User: My 80-residue minibinder covers an exposed strand and the neighbouring helices of dihydroorotate dehydrogenase. What holds it on that surface?

Target: MQETPAIIYKIVPETLWTAARAEGMFEGAAIDLTDGFIHFSTAKQVAETAARHFSGQVDLLLIAVDGAALGDKLVYEPSRGGDLFPHLYAPLPFSAVLWETPLSLDHDGQHQFPEIL

Starting binder: LKVEIKEEKILKKEDGKLLLLAQIILLVETDKGKEYNVTISLLYNKKTKTYIAIAKIIAPNGKYMTPYIKSPEEILKYIQ

Predicted structure:
Amino acid sequence: MQETPAIIYKIVPETLWTAARAEGMFEGAAIDLTDGFIHFSTAKQVAETAARHFSGQVDLLLIAVDGAALGDKLVYEPSRGGDLFPHLYAPLPFSAVLWETPLSLDHDGQHQFPEIL
Amino acid sequence: LKVEIKEEKILKKEDGKLLLLAQIILLVETDKGKEYNVTISLLYNKKTKTYIAIAKIIAPNGKYMTPYIKSPEEILKYIQ
Repeated sequence: MQETPAIIYKIVPETLWTAARAEGMFEGAAIDLTDGFIHFSTAKQVAETAARHFSGQVDLLLIAVDGAALGDKLVYEPSRGGDLFPHLYAPLPFSAVLWETPLSLDHDGQHQFPEIL
Repeated sequence: LKVEIKEEKILKKEDGKLLLLAQIILLVETDKGKEYNVTISLLYNKKTKTYIAIAKIIAPNGKYMTPYIKSPEEILKYIQ
């Protein structure tokens, strides 16, 4: 049985996340709404996600989510490169959120990730 | 581990649907002499009728993380 990571990550603009917290539910960023599920990354995937889709962007948050709390609406499906990525087929409840932290650019223009990934 | 309470507030500040009910500001000093600034906030969402407790933990280097906690002792996971 292949282990699935318990903690999954979302990169999100701060303003979008703040609005979602006020509503009590995160329904997704634009790409999530378009695709019909919320895209997440594992710890091993999130740096590439940042480089590929968020390069140079500021005012981002990194959101850590308890994947085990999401039940059977969280499925791992093939995406870029054929690797399995976590997809959530439901709004994200804040009860599943573990923490948030700013995802800032370093001197070289790369996003800095916390050591606790 | 030394903890100093810098501020305690019972509040009723609103920001949209969120109501900030209480806030505790702590200075936490580790045995290694590192100082963390911790702000624990209790928020109530009037739309969903649910509570959220968050702890903004500012490390000595100025970077921070904001755990969503169920109890105050969970902050210890983020302090060295």

Reply: Binder Y64, T66 and Y68 form backbone hydrogen bonds along the target strand, at T101, E100 and L98. Binder M65 and Y78 rest against target W99 and I116, while binder K17, L18, N45 and K47 meet the target helix at R21 to E23. All structures and binding outcomes here come from computation, not measurement.

User: Does I54Y bind better or worse than the starting design?

Reply: Far worse, by prediction. Binder I54, on a strand, has no stable target contact, yet with tyrosine the binder cannot be placed reliably. The contacts don't explain why.

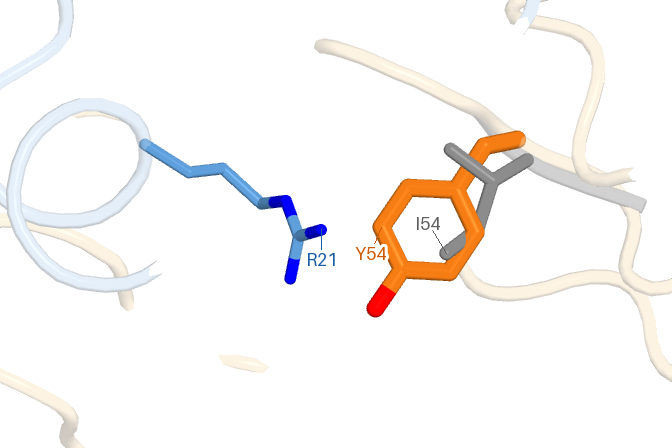
I54Y near target R21, with the old side chain gray, the new one orange and target residues blue. In every panel, a dashed line is a polar contact in that particular model; some don't hold up in repeat predictions, and the text doesn't count them.

User: Any binding penalty from L18Y?

Reply: Yes, a large predicted one. The strand leucine lies against target R21 and A22, and the variant has no dependable binding arrangement. An aromatic ring may be too bulky beside that helix.

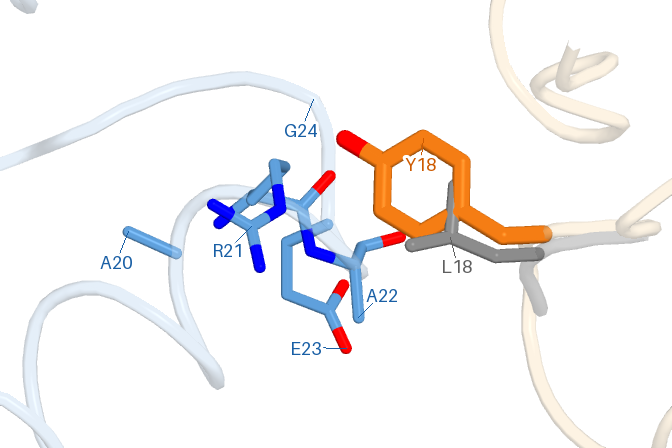
L18Y overlaid on the earlier pose, near target R21 and A22.

User: Is Y68V beneficial, detrimental or neutral?

Reply: Strongly detrimental in the model. This loop tyrosine hydrogen-bonds to target R21 and E100 and nestles against F94, V97 and L98. Valine probably cannot span that site, and the binder's placement becomes uncertain.

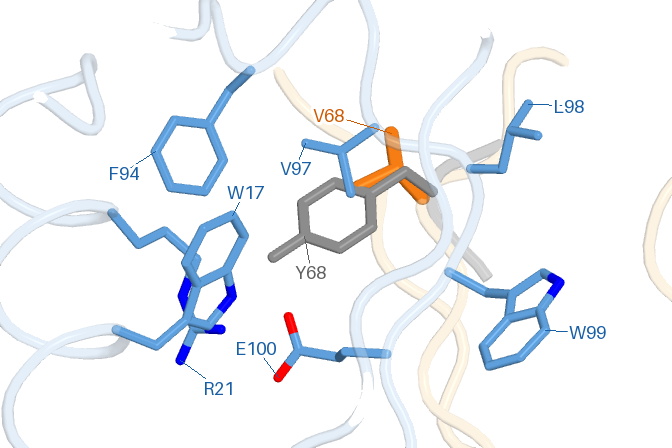
Y68V overlaid on the earlier pose, among target R21, F94 and E100.

User: Would V38I be worth keeping?

Reply: Yes, predicted binding improves. Neither side chain at this strand position steadily touches the target, so any benefit is presumably indirect, perhaps through packing within the binder. V38I enters the working design.

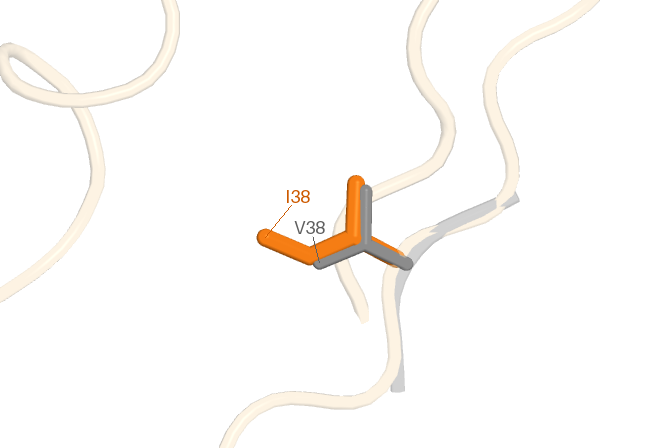
V38I, with no target residue close enough to draw.

User: Does T66K impair binding?

Reply: Yes, modelled binding falls sharply. Both residues pair with the backbone of target E100, but lysine brings a positive charge near target R21, which suggests repulsion. Binder K17 also loses contact with target E23.

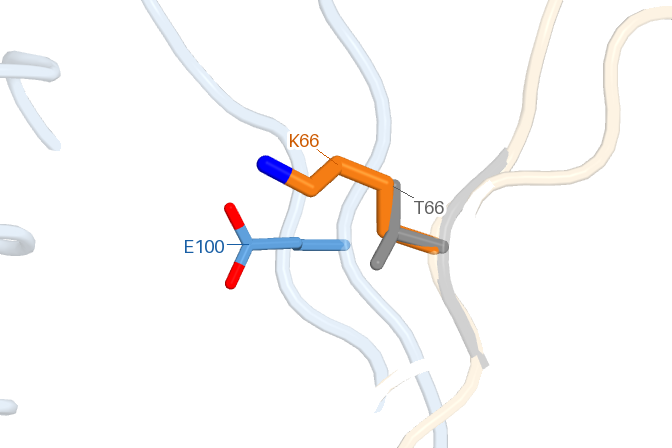
T66K beside target E100.

User: Do M65W, T66L and P67V together bind better or worse than the working design?

Reply: Worse; predicted binding drops. Along the binder's pairing strand, tryptophan adds target P114 to methionine's contacts, leucine keeps target E100, and valine meets target W99, which proline only grazes. However, binder Y68 loses its hydrogen bond to target W17 and its packing against R21. No single substitution can be blamed.

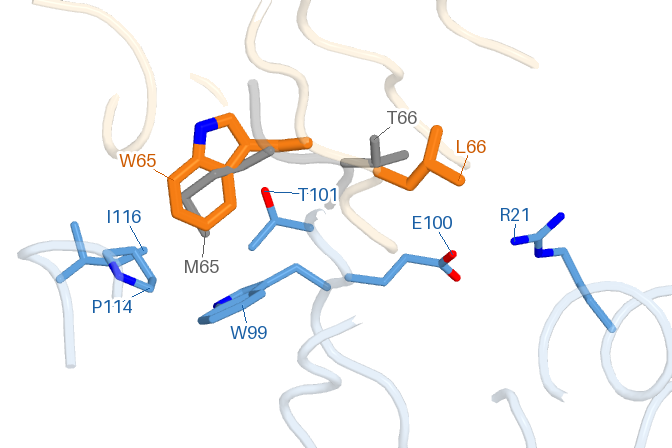
M65W and T66L near target W99, E100 and P114.

User: Any penalty from Y68W?

Reply: Yes, a heavy one is predicted. In the working design, tyrosine hydrogen-bonds to target W17, R21 and E100. Tryptophan yields no convincing complex, so being aromatic is apparently not enough.

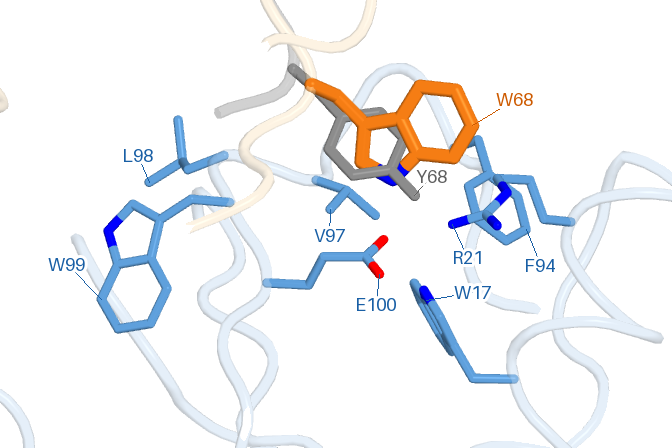
Y68W overlaid on the earlier pose, among target W17, R21 and E100.

User: Which label fits Y68K?

Reply: Detrimental, with a large computed loss and no reliable placement. A flexible, charged lysine probably cannot replace the ring's packing against target F94, V97 and L98.

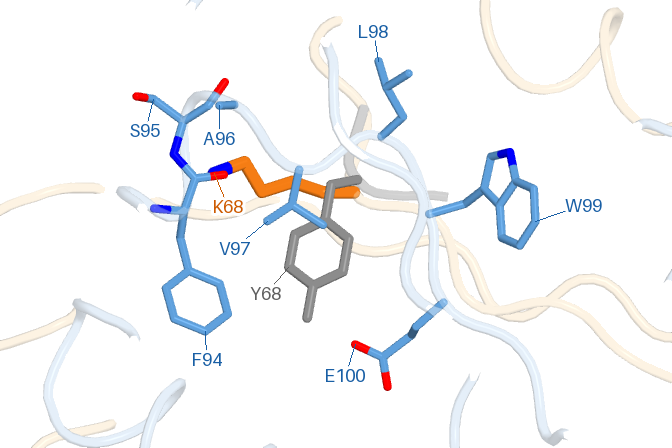
Y68K overlaid on the earlier pose, near target F94, V97 and L98.

User: Would Y68R be worth adopting?

Reply: No, expected binding declines steeply. Arginine could in principle pair with target E100, one of tyrosine's partners, but no trustworthy complex emerges. Shape may matter more here than opposite charge.

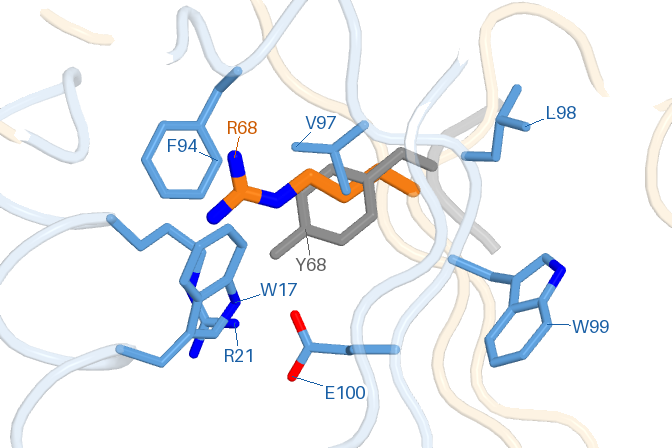
Y68R overlaid on the earlier pose, near target R21 and E100.

User: Does Y78F impair binding?

Reply: No, it improves predicted binding. On the binder's helix, either ring lies against target W99 and I116, a nonpolar patch that may favor losing the hydroxyl. Elsewhere, binder N45 and K47 gain contacts with target G24 and M25, while binder L18 leaves target A22 and binder Y68 loses hydrogen bonds to target W17 and R21. Y78F is carried forward.

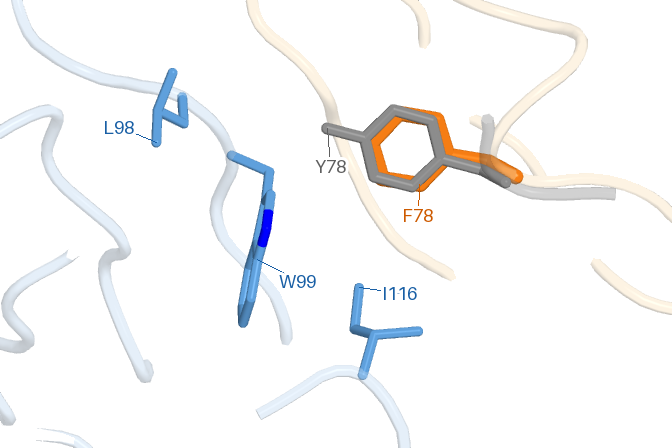
Y78F beside target W99 and I116.

User: On this new background, is I54Y better or worse?

Reply: Worse, according to the model. Both side chains only brush target R21. The new contacts with target G24 and M25 disappear while others return, leaving the cause unclear.

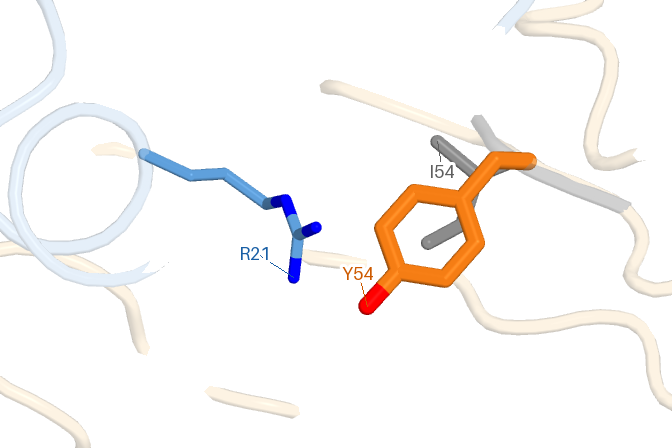
I54Y beside target R21.

User: Is there a penalty for Y64E?

Reply: None predicted, and no bonus either. Glutamate retains this strand position's backbone hydrogen bond to target T101 and its packing against P102, so the ring seems dispensable. The working design keeps Y64 this round.

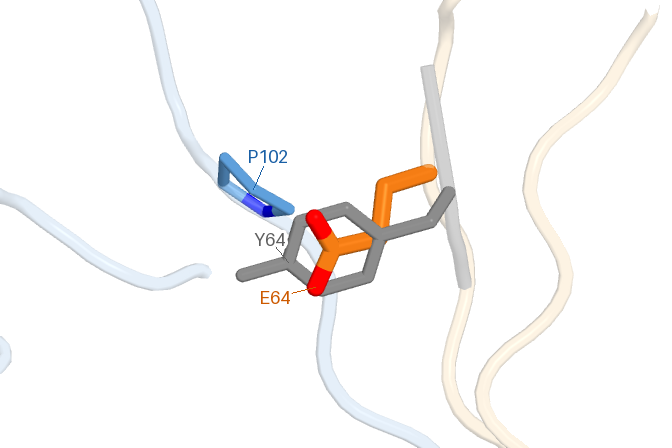
Y64E beside target P102.

User: How would you label P67V, K70R and F78I together?

Reply: Detrimental, by prediction. Valine, like proline, only skims the target strand. In the binder's loop, arginine gains a salt bridge to target D66 that lysine lacks, but isoleucine gives up phenylalanine's contacts with target W99 and I116. That loss is a plausible cause, though this round doesn't isolate it.

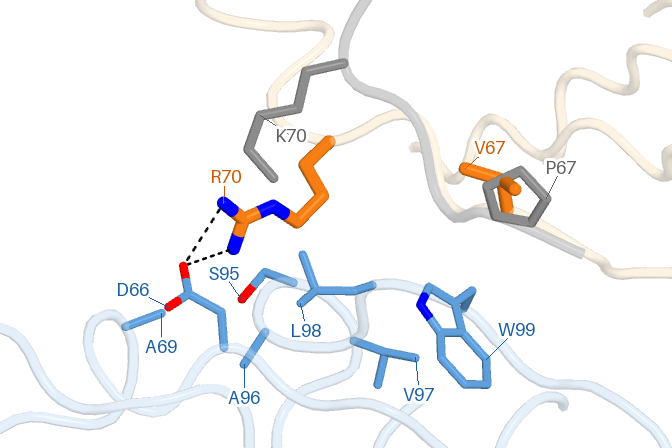
K70R and P67V near target D66, L98 and W99.

User: Would M65Y be worth keeping?

Reply: No, computed binding is far worse. Methionine fits against target W99, T101 and I116, whereas tyrosine leaves the complex poorly defined. A flexible chain may suit this surface better than a rigid ring.

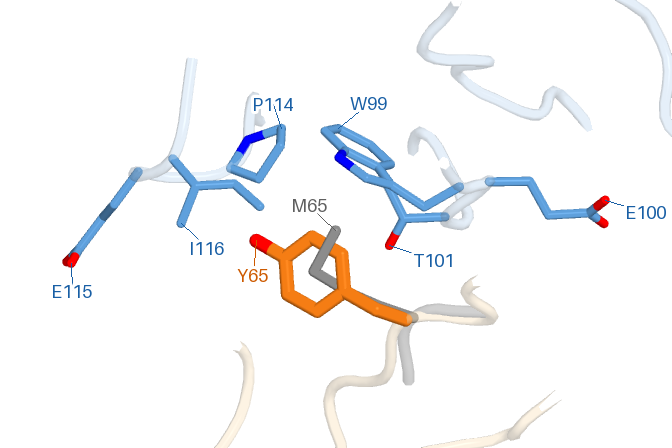
M65Y near target W99, T101 and I116.

User: Does Y68R impair binding now that the binder carries F78?

Reply: Yes, severely in the prediction. Tyrosine still contacts target F94, V97 and L98 and hydrogen-bonds to E100. Arginine again gives no credible placement, suggesting the ring remains important.

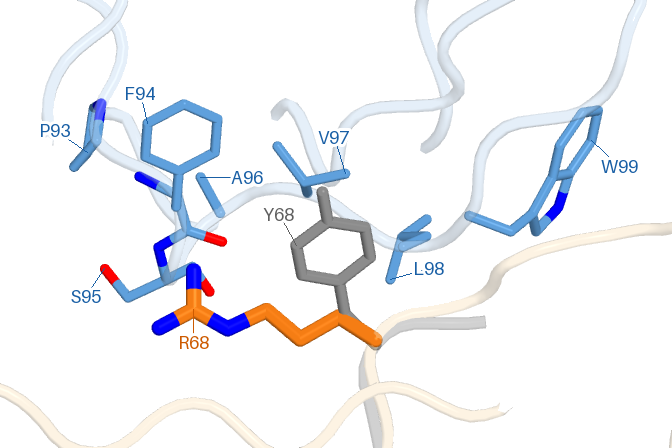
Y68R overlaid on the earlier pose, near target F94, V97 and L98.

User: I'm considering ordering L18E, Y64E and E74D together. Better or worse?

Reply: Better; predicted binding improves. Where binder L18 simply leans on target R21, E18 forms a salt bridge with it, plus a backbone hydrogen bond to target A22. Binder E64 keeps tyrosine's contacts, and helix position 74 has no steady contact either way. Binder T48 and I52 also reach target G24 and F94, though some other contacts lapse. The salt bridge is an appealing explanation, since Y64E alone is neutral, but L18E isn't isolated. All three join the working design.

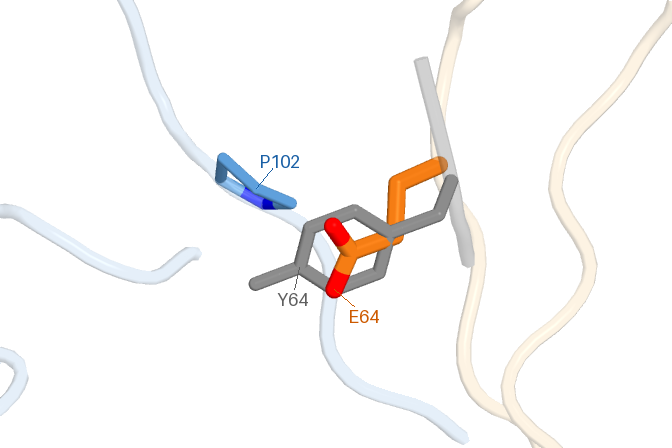
Y64E next to target P102.

User: Any penalty from K63H?

Reply: None is expected, nor any gain. Neither lysine nor histidine at this strand position holds a steady target contact in the current complex, which probably explains the tolerance. Binder K63 stays.

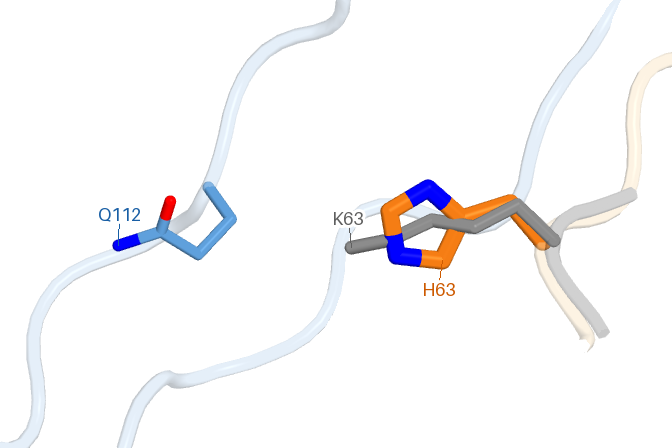
K63H near target Q112.

User: Choose one label for D15F, G16Y and Y68F together.

Reply: Detrimental, by a wide predicted margin. Binder position 15 still only grazes target A22, while the new Y16 in the adjoining loop settles against it. Binder F68 keeps the backbone bond to target L98 but lacks tyrosine's hydrogen bonds to W17, R21 and E100. The missing hydroxyl is a likely contributor, although the other substitutions could share the blame.

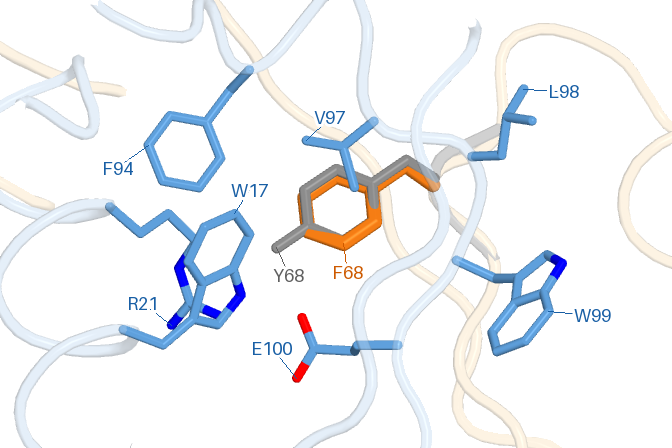
Y68F among target W17, R21, F94 and E100.

User: Would P67I be worth adopting?

Reply: No, modelled binding declines. Both residues scarcely reach target L98 and W99, while binder K70 shifts its hydrogen bond from the backbone of target S95 to that of V97. Proline may help shape the binder's strand, but the contacts don't settle this.

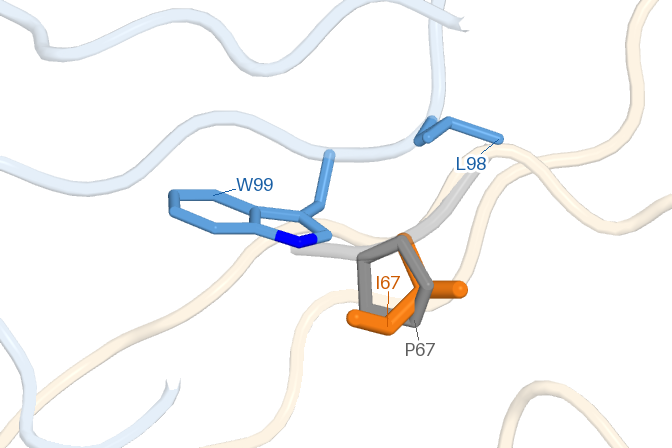
P67I beside target L98 and W99.

User: Which design comes out best overall?

Reply: The one carrying L18E, V38I, Y64E, E74D and Y78F. It is predicted to bind far better than the start, with a confidently modelled interface.

Final binder: LKVEIKEEKILKKEDGKELLLAQIILLVETDKGKEYNITISLLYNKKTKTYIAIAKIIAPNGKEMTPYIKSPEDILKFIQ

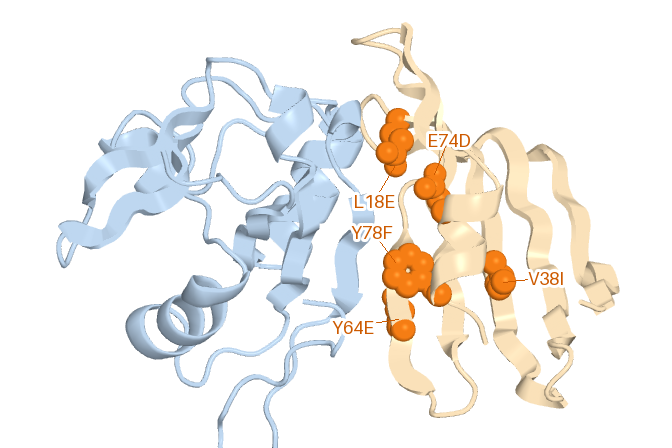
The whole final complex, with the target pale blue, the binder pale orange and side chains that differ from the start as orange spheres.

User: So what does this target want from a binder?

Reply: The predictions favor backbone hydrogen bonds from binder positions 64, 66 and 68 to the target strand, anchored by Y68, whose ring covers nonpolar residues and whose hydroxyl can reach polar ones. They favor flexible, nonpolar M65 and aromatic F78 around target W99, with proline at binder position 67 and isoleucine at 38. Glutamate at binder position 18 appears to complement target R21, though that evidence comes from a combined change. Binder positions 63 and 64 tolerate the substitutions tried.

The predictions argue against replacing binder Y68, putting tyrosine at binder positions 18, 54 or 65, or placing lysine at 66, close to target R21. More tentatively, they discourage giving up the ring at binder position 78.